# Tuning an antibody against a GIY-YIG domain protein

The antibody in this story covers a surface made of a few short strands, the loop joining two of them, and a helix near the target's C-terminus. The target is a GIY-YIG domain-containing protein, and this face of it is rich in charge, with lysine and arginine side chains close to exposed glutamates.

Target sequence: MFYLYILQSESTGRFYVGHTEDLENRLLEHNRGESKSTRNRGPWRPVYSETFQNRADAQRREYEIKSKKSSESIKRIIRHQHKS

Starting antibody Fv: VH: EVQLVESGGGLVQPGGSLRLSCAASGFTLNNNAFNWVRQAPGKGLEWVGEIIIGDGSATTHYAESVKGRFTISRDDSKNSLYLQMNSLKTEDTAVYYCARSVIIYTYGDDPTLGMDPWGQGTTVTVSS VL: DIVMTQTPLSLSVTPGQPASISCKSSQSLVRSFGYTLLNWVLQKPGQSPQRLIYELSRRSSGVPDRFSGSGSGTDFTLKISRVEAEDVGVYYCMQNYNLPTFGQGTKLEIK

In silico complex, binder last:
Amino acid sequence: MFYLYILQSESTGRFYVGHTEDLENRLLEHNRGESKSTRNRGPWRPVYSETFQNRADAQRREYEIKSKKSSESIKRIIRHQHKS
Amino acid sequence: EVQLVESGGGLVQPGGSLRLSCAASGFTLNNNAFNWVRQAPGKGLEWVGEIIIGDGSATTHYAESVKGRFTISRDDSKNSLYLQMNSLKTEDTAVYYCARSVIIYTYGDDPTLGMDPWGQGTTVTVSS
Amino acid sequence: DIVMTQTPLSLSVTPGQPASISCKSSQSLVRSFGYTLLNWVLQKPGQSPQRLIYELSRRSSGVPDRFSGSGSGTDFTLKISRVEAEDVGVYYCMQNYNLPTFGQGTKLEIK
Repeated sequence: MFYLYILQSESTGRFYVGHTEDLENRLLEHNRGESKSTRNRGPWRPVYSETFQNRADAQRREYEIKSKKSSESIKRIIRHQHKS
Repeated sequence: EVQLVESGGGLVQPGGSLRLSCAASGFTLNNNAFNWVRQAPGKGLEWVGEIIIGDGSATTHYAESVKGRFTISRDDSKNSLYLQMNSLKTEDTAVYYCARSVIIYTYGDDPTLGMDPWGQGTTVTVSS
Repeated sequence: DIVMTQTPLSLSVTPGQPASISCKSSQSLVRSFGYTLLNWVLQKPGQSPQRLIYELSRRSSGVPDRFSGSGSGTDFTLKISRVEAEDVGVYYCMQNYNLPTFGQGTKLEIK
């Protein structure tokens, strides 16, 4: 399984969008400072995910979300989830 | 590093007015709530009011003890919050802190994190 | 308004000994999706308040693991496993379930 995920910084409130096949490990990497784009802006909290059968679809979804370049579009994605 | 710095405190007579400032650095105002919290001499912490800032919008709430007298506002171009205090009373004498709470966006219930950071505080003395 | 009640209001502790502070809320602090919006704030002498613990049990960055928060929806505890001289100050519980309110504070001193 592959995941599209969105994190929110607990220090700045900003969002980060990525994809991975191992969500738990990827979150640890971000919070350990192992990714340049999220280093020193943690702690990071997962706020959204989507599951995919293959990496290409997760990556395509990530690109689609990043192309909107708006925190408001990200908030709408998070809120479209009806039940957890 | 994220920081808040208060300024504008001073000595004022009862019935007077004063405006406090809270300058934010290391983050932008959007997606945050900001709180004013005061501490009278020798007393505990008392919440005064909040401004909750989404993209392009803001909502304010106030403690009953200050409602109608105090107003919270923001200036995005200066990345700052303000507390306008009117009709000041001796019981408003306190150190005033600003504190930020990050808004966490979820499935329609958007809780805030606990207040972090806090500023250093600015002292307001209301005395005849 | 949610009333926050702390006990004790004052503690005097020998260095190296444990300390425990209780906080009770007048209603549940558990929001939808399971968040418990109870926080602990420390004010050291002559300093501004600082966040110690948020969301019931999460330590802020730089807070030693000898501090732990726990509790239910209305009954909460802050524990310090081994008190050190740097721990002196006033500890407040605070809820942000709705309009924030603080407990009365607990002053921690060293014997």

All structures and mutation effects here are inferred from computer predictions of the complex, not measured. HC and LC mark the antibody's heavy and light chains, and residues with neither prefix belong to the target. Numbering runs sequentially along each chain instead of following an antibody scheme. Each mutant is built on the best design so far, called the template, and is compared with it.

## 1. What does HC Y107->S + LC F33->N + LC Y35->N + LC Y54->R do?

The mutant ranks far lower, so the starting design remains the template. Four aromatic rings go at once. In the template, HC Y107 rests against target S84, LC Y35 grazes R45, and LC F33 has no consistent partner. LC Y54, a framework residue, both hydrogen-bonds to E10 and lies against it. The mutant cannot be placed reliably on the target, and the loss cannot be pinned on any one mutation.

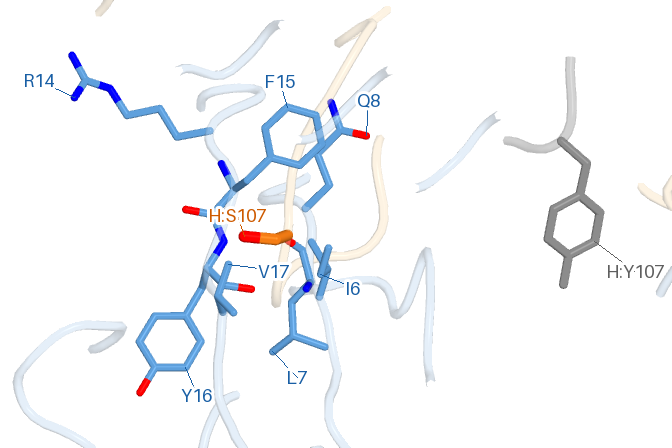
HC Y107->S overlaid on the template's pose near target Q8, R14, F15 and Y16, with the old side chain gray, the new one orange and target residues blue. In every panel, a dashed line is a polar contact in that particular model; the text follows the consensus of the predictions, so the two can differ.

## 2. Does HC G56->S make a difference?

Predicted binding is essentially unchanged, and the template keeps its glycine. Neither residue makes a lasting contact with the target from this spot in CDR-H2, which probably explains why a small added side chain matters so little.

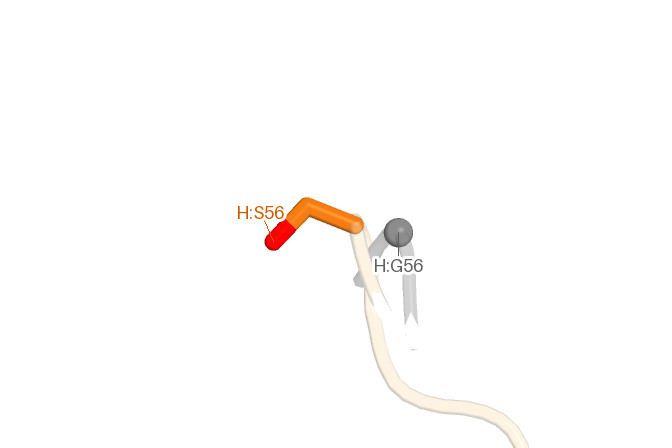
HC G56->S, with no target residue near enough to be drawn.

## 3. How does HC R100->I + HC I103->Q + HC I104->Y + HC L113->N fare?

It is a much poorer predicted binder and is set aside. All four positions lie in CDR-H3 and touch the target in the template. HC R100 hydrogen-bonds to the backbone of S11, the backbone of HC I103 bonds to Q8, HC I104 leans on R45, and HC L113 sits against E10. With all four replaced, no dependable binding pose emerges, so their separate effects are unclear.

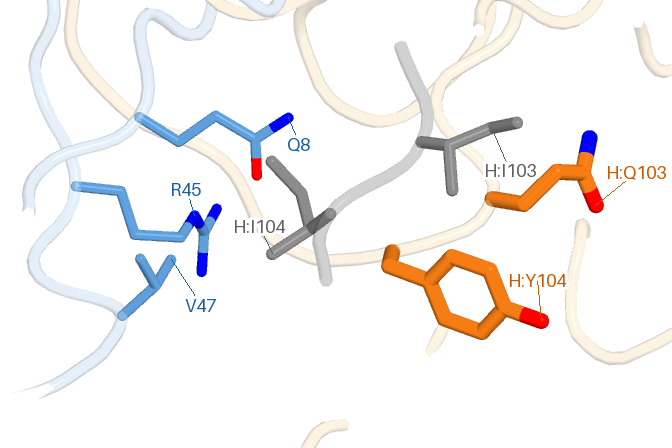
HC I103->Q + HC I104->Y overlaid on the template's pose, with target Q8, R45 and V47.

## 4. What comes of HC N31->D + HC V102->R?

This pair ranks higher and becomes the template. In CDR-H1, the hydrogen bond from HC N31 to target K75 turns into a salt bridge from the aspartate. In CDR-H3, HC V102 only brushes the target, whereas arginine lies along E10, T12 and G13 and hydrogen-bonds to the backbone of E10, S11 and T12. Elsewhere, HC Y105 loses its hydrogen bond to K75.

Both mutations make chemical sense: a carboxylate complements lysine, and arginine offers several hydrogen-bond donors to a loop's exposed carbonyls. Either or both could account for the gain.

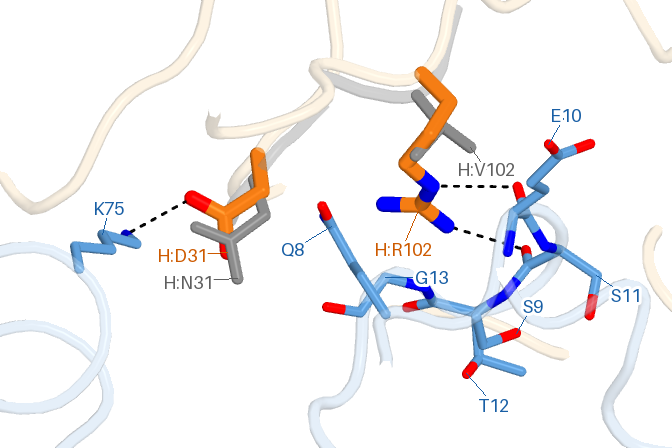
HC N31->D + HC V102->R beside target Q8 through G13 and K75.

## 5. What happens with HC Y105->D?

Predicted binding is far weaker, so the tyrosine stays. HC Y105 in CDR-H3 links two parts of the site: its backbone hydrogen-bonds to Q8, while it nestles against F15 on a strand and K75 on the helix. The aspartate mutant has no trustworthy pose. An acid near K75 might look attractive, but it probably cannot replace the ring's broad packing surface.

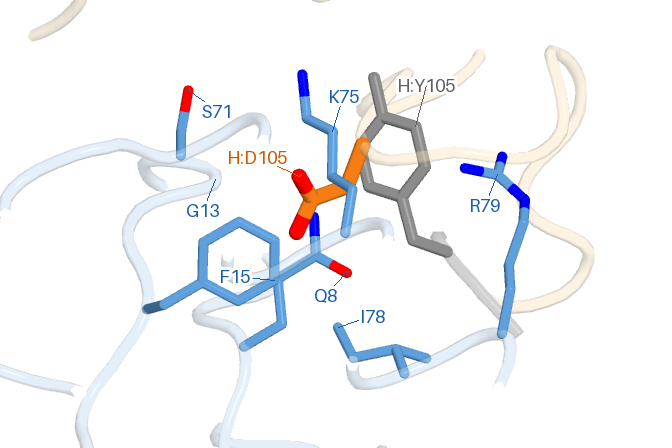
HC Y105->D overlaid on the template's pose, among target Q8, F15, K75, I78 and R79.

## 6. And what about HC Y105->N?

This mutant also ranks far below the template and is dropped. Asparagine is about the size of aspartate but neutral, and again the prediction fails to settle on a pose. Negative charge alone therefore seems an unlikely explanation. What both mutants lack is a large ring to set against F15 and K75.

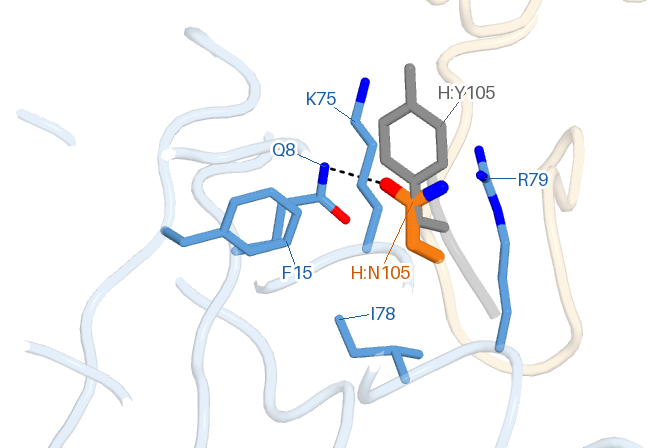
HC Y105->N with target Q8, F15, K75, I78 and R79.

## 7. What does HC Y107->S do by itself?

It gives a better predicted binder, which takes over as the template. Before the mutation, this CDR-H3 tyrosine lies against R79 and H80 at the end of the target helix, and serine keeps only the R79 contact. The contacts do not explain the gain, though a small, adaptable residue may let the loop settle more comfortably. The result also hints that mutant 1 suffers mainly from its LC mutations, although the template differs there.

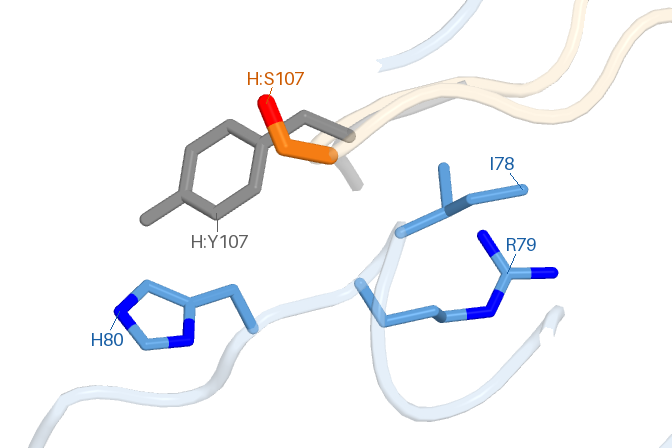
HC Y107->S next to target I78, R79 and H80.

## 8. Where does HC I103->Q rank?

It ranks far lower, and isoleucine is retained. HC I103 hydrogen-bonds to Q8 through its backbone, which glutamine could do in principle, yet the mutant finds no convincing place on the target. One possibility is that the branched, hydrophobic side chain helps shape CDR-H3 so that its backbone lines up with the target strand.

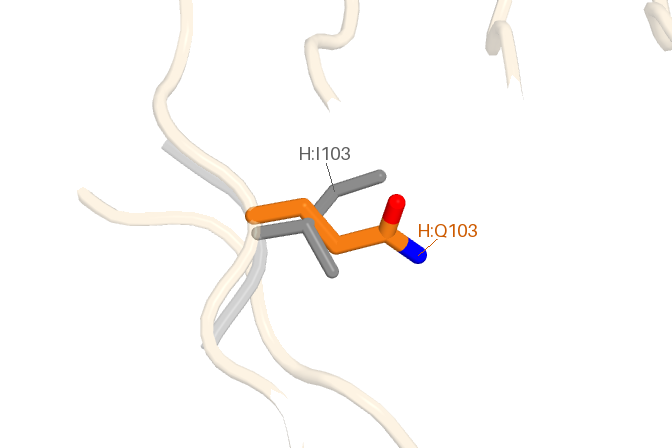
HC I103->Q, with no target residue within drawing range.

## 9. What is the effect of LC Y54->A?

The result is a much poorer predicted binder, and the template stands. Alanine gives up both the hydrogen bond and the packing that LC Y54 provides to E10, leaving no stable contact at this position. A new hydrogen bond appears between HC S107 and Q81 but evidently does not compensate. Framework residues can be working parts of an interface, and this one appears to be.

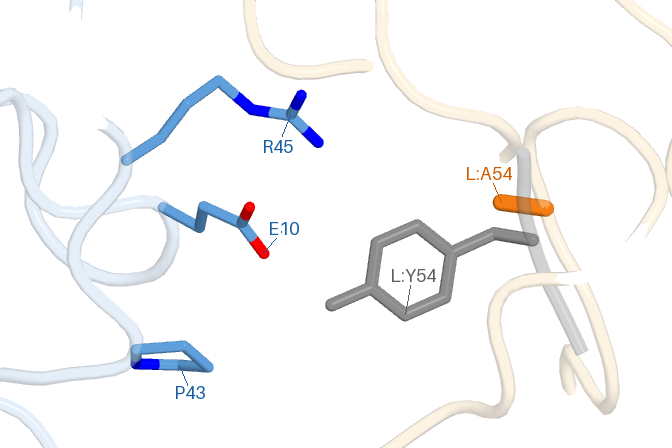
LC Y54->A with target E10, P43 and R45.

## 10. How does HC R102->M + HC S107->P compare?

Predicted binding weakens sharply, and neither mutation is kept. Methionine still covers the target from E10 to G13, but it cannot make arginine's hydrogen bonds to that backbone. Proline touches Q81 where serine touched R79, and it also restricts the shapes CDR-H3 can take. This mutant alone cannot separate the two effects.

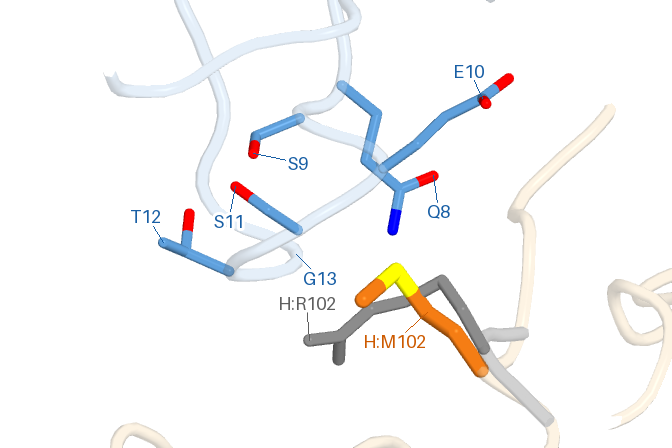
HC R102->M alongside target Q8 through G13.

## 11. What follows from HC I103->D + LC Y54->N?

The pair ranks far lower and is discarded. In the template, these positions supply the backbone hydrogen bond to Q8 and the tyrosine's hold on E10. The mutant's pose is too uncertain to read contacts from. The result agrees with mutants 8 and 9, which suggest that both positions prefer their bulky, largely nonpolar side chains.

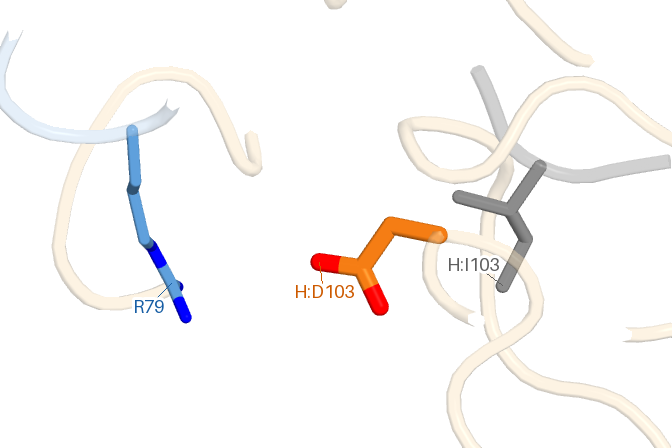
HC I103->D with target R79.

## 12. What does HC R102->M do alone?

Predicted binding is weaker, so arginine stays in the template. Methionine again lies along E10, S11, T12 and G13 without hydrogen-bonding to them. A long side chain may be worthwhile against this polar loop only if it also bonds to the backbone it covers. The drop is smaller than in mutant 10, which suggests that the proline there adds a cost of its own.

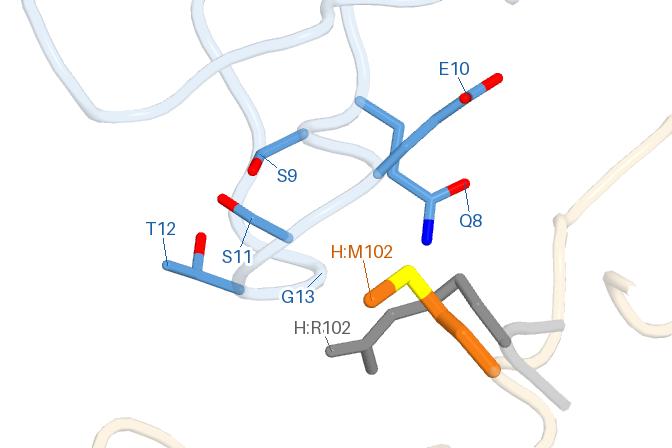
HC R102->M with target Q8, S9, E10, S11, T12 and G13.

## 13. How does HC D55->Q + HC Y105->Q turn out?

It is a far poorer predicted binder, leaving the template unchanged. HC D55 in CDR-H2 sits near the like-charged E72, so a neutral glutamine could ease some repulsion. However, the mutant also replaces HC Y105, which here meets Q8 and K75, and no reliable pose remains. Given mutants 5 and 6, the missing ring is the likelier cause, and the value of HC D55->Q remains unknown.

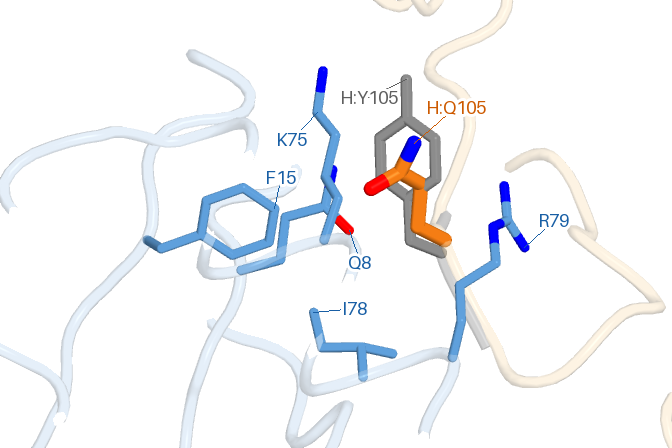
HC Y105->Q overlaid on the template's pose, with target Q8, F15, K75, I78 and R79.

## 14. What does HC G54->D + LC Y35->F bring?

Predicted binding is stronger, and both mutations enter the template. HC G54 in CDR-H2 has no regular contact, but aspartate forms salt bridges with both K75 and R79. These lie about one helical turn apart, so a single carboxylate can reach them together. In CDR-L1, LC F35 only skims R45, as the tyrosine did. The salt bridges are the more obvious explanation, although neither mutation is tested alone.

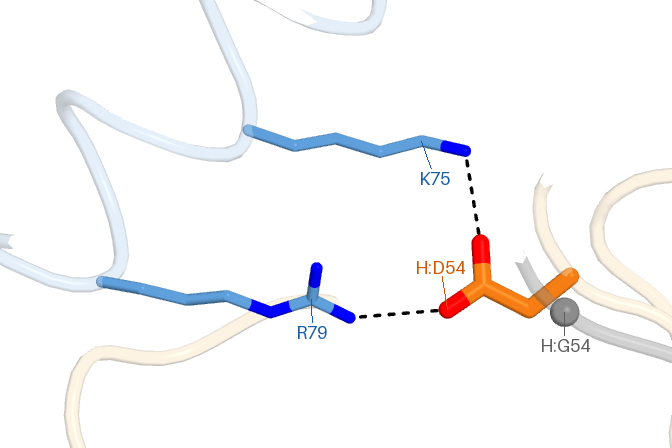
HC G54->D with target K75 and R79.

## 15. Where does HC S107->P + LC F35->Y land?

It ranks lower and is not carried forward. HC S107 rests on H80 in this template, while proline meets I78 instead. The restored LC tyrosine presses against R45 and hydrogen-bonds to it, a reminder that extra contacts do not guarantee a higher rank. As in mutant 10, proline may constrain CDR-H3 unfavorably, but its share of the loss is uncertain.

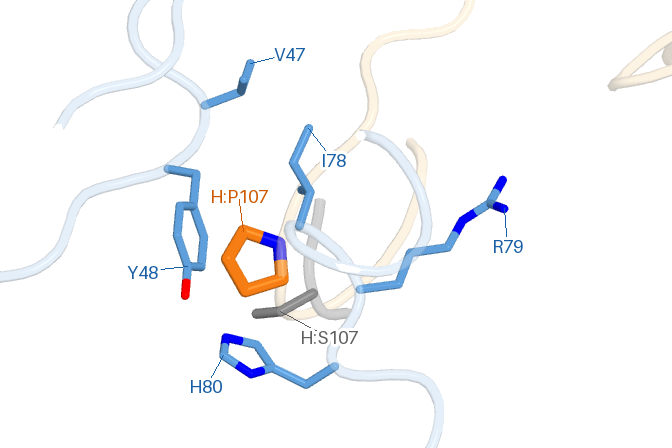
HC S107->P among target V47, Y48, I78, R79 and H80.

## 16. What results from HC D31->N + HC G56->S + HC R102->V + HC P111->Y?

This mutant ranks higher and becomes the template. In CDR-H3, HC P111 has no steady partner, whereas tyrosine reaches R45 with a hydrogen bond. HC S56, like the glycine before it, makes no persistent contact.

The other two mutations reverse mutant 4. HC N31 trades the salt bridge to K75 for a hydrogen bond, and it also touches G13 and bonds to its backbone. HC V102 gives up arginine's hydrogen bonds and keeps only the packing on E10. Meanwhile, HC F27 settles against T12, and HC N32 bonds to the T12 backbone. CDR-H1 thus seems to take over part of the arginine's job, though no single mutation can be credited with the gain.

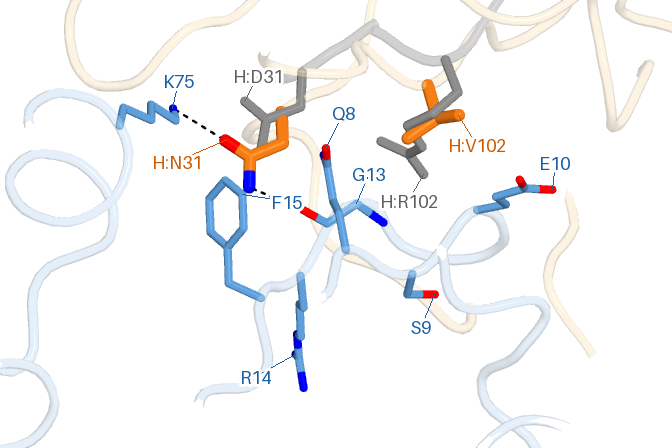
HC D31->N + HC R102->V near target Q8, E10, G13, F15 and K75.

## The best design and what this target wants

Mutant 16 is the best design overall and ranks far above the starting antibody. Its net changes are HC G54->D + HC G56->S + HC Y107->S + HC P111->Y + LC Y35->F.

Final sequence: VH: EVQLVESGGGLVQPGGSLRLSCAASGFTLNNNAFNWVRQAPGKGLEWVGEIIIDDSSATTHYAESVKGRFTISRDDSKNSLYLQMNSLKTEDTAVYYCARSVIIYTSGDDYTLGMDPWGQGTTVTVSS VL: DIVMTQTPLSLSVTPGQPASISCKSSQSLVRSFGFTLLNWVLQKPGQSPQRLIYELSRRSSGVPDRFSGSGSGTDFTLKISRVEAEDVGVYYCMQNYNLPTFGQGTKLEIK

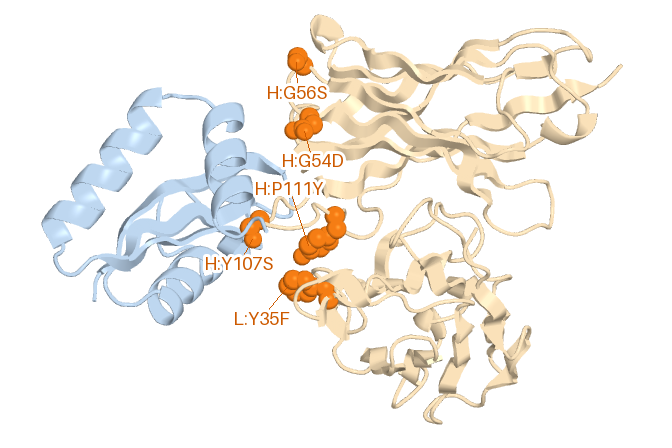
The whole final complex, with the target pale blue, the antibody pale orange and side chains that differ from the start shown as orange spheres.

The predictions favor three anchors, each supported by single mutations. HC Y105 hydrogen-bonds to Q8 and K75 and spreads its ring across F15, K75, I78 and R79. HC I103 adds a backbone bond to Q8, with a hydrophobic side chain that may support the loop. LC Y54 holds E10 through both packing and a hydrogen bond.

Around these anchors, the favored design matches the target's charges, though the evidence for individual residues is less direct. The acids HC D54, HC D55 and HC D110 face the basic K75 and R79. LC E55 and HC Y111 engage R45 while HC I104 leans against it, and LC R58 pairs with E10. The target backbone from S11 to G13 suits hydrogen-bond partners, supplied by HC R100 together with either HC R102 or the asparagines HC N31 and HC N32. Near the end of the helix, the small HC S107 is preferred to tyrosine.

The predictions argue against smaller polar residues in place of HC Y105, polar replacements for HC I103, and removing the ring of LC Y54. They also disfavor methionine in place of HC R102 and, less certainly, proline in place of HC S107.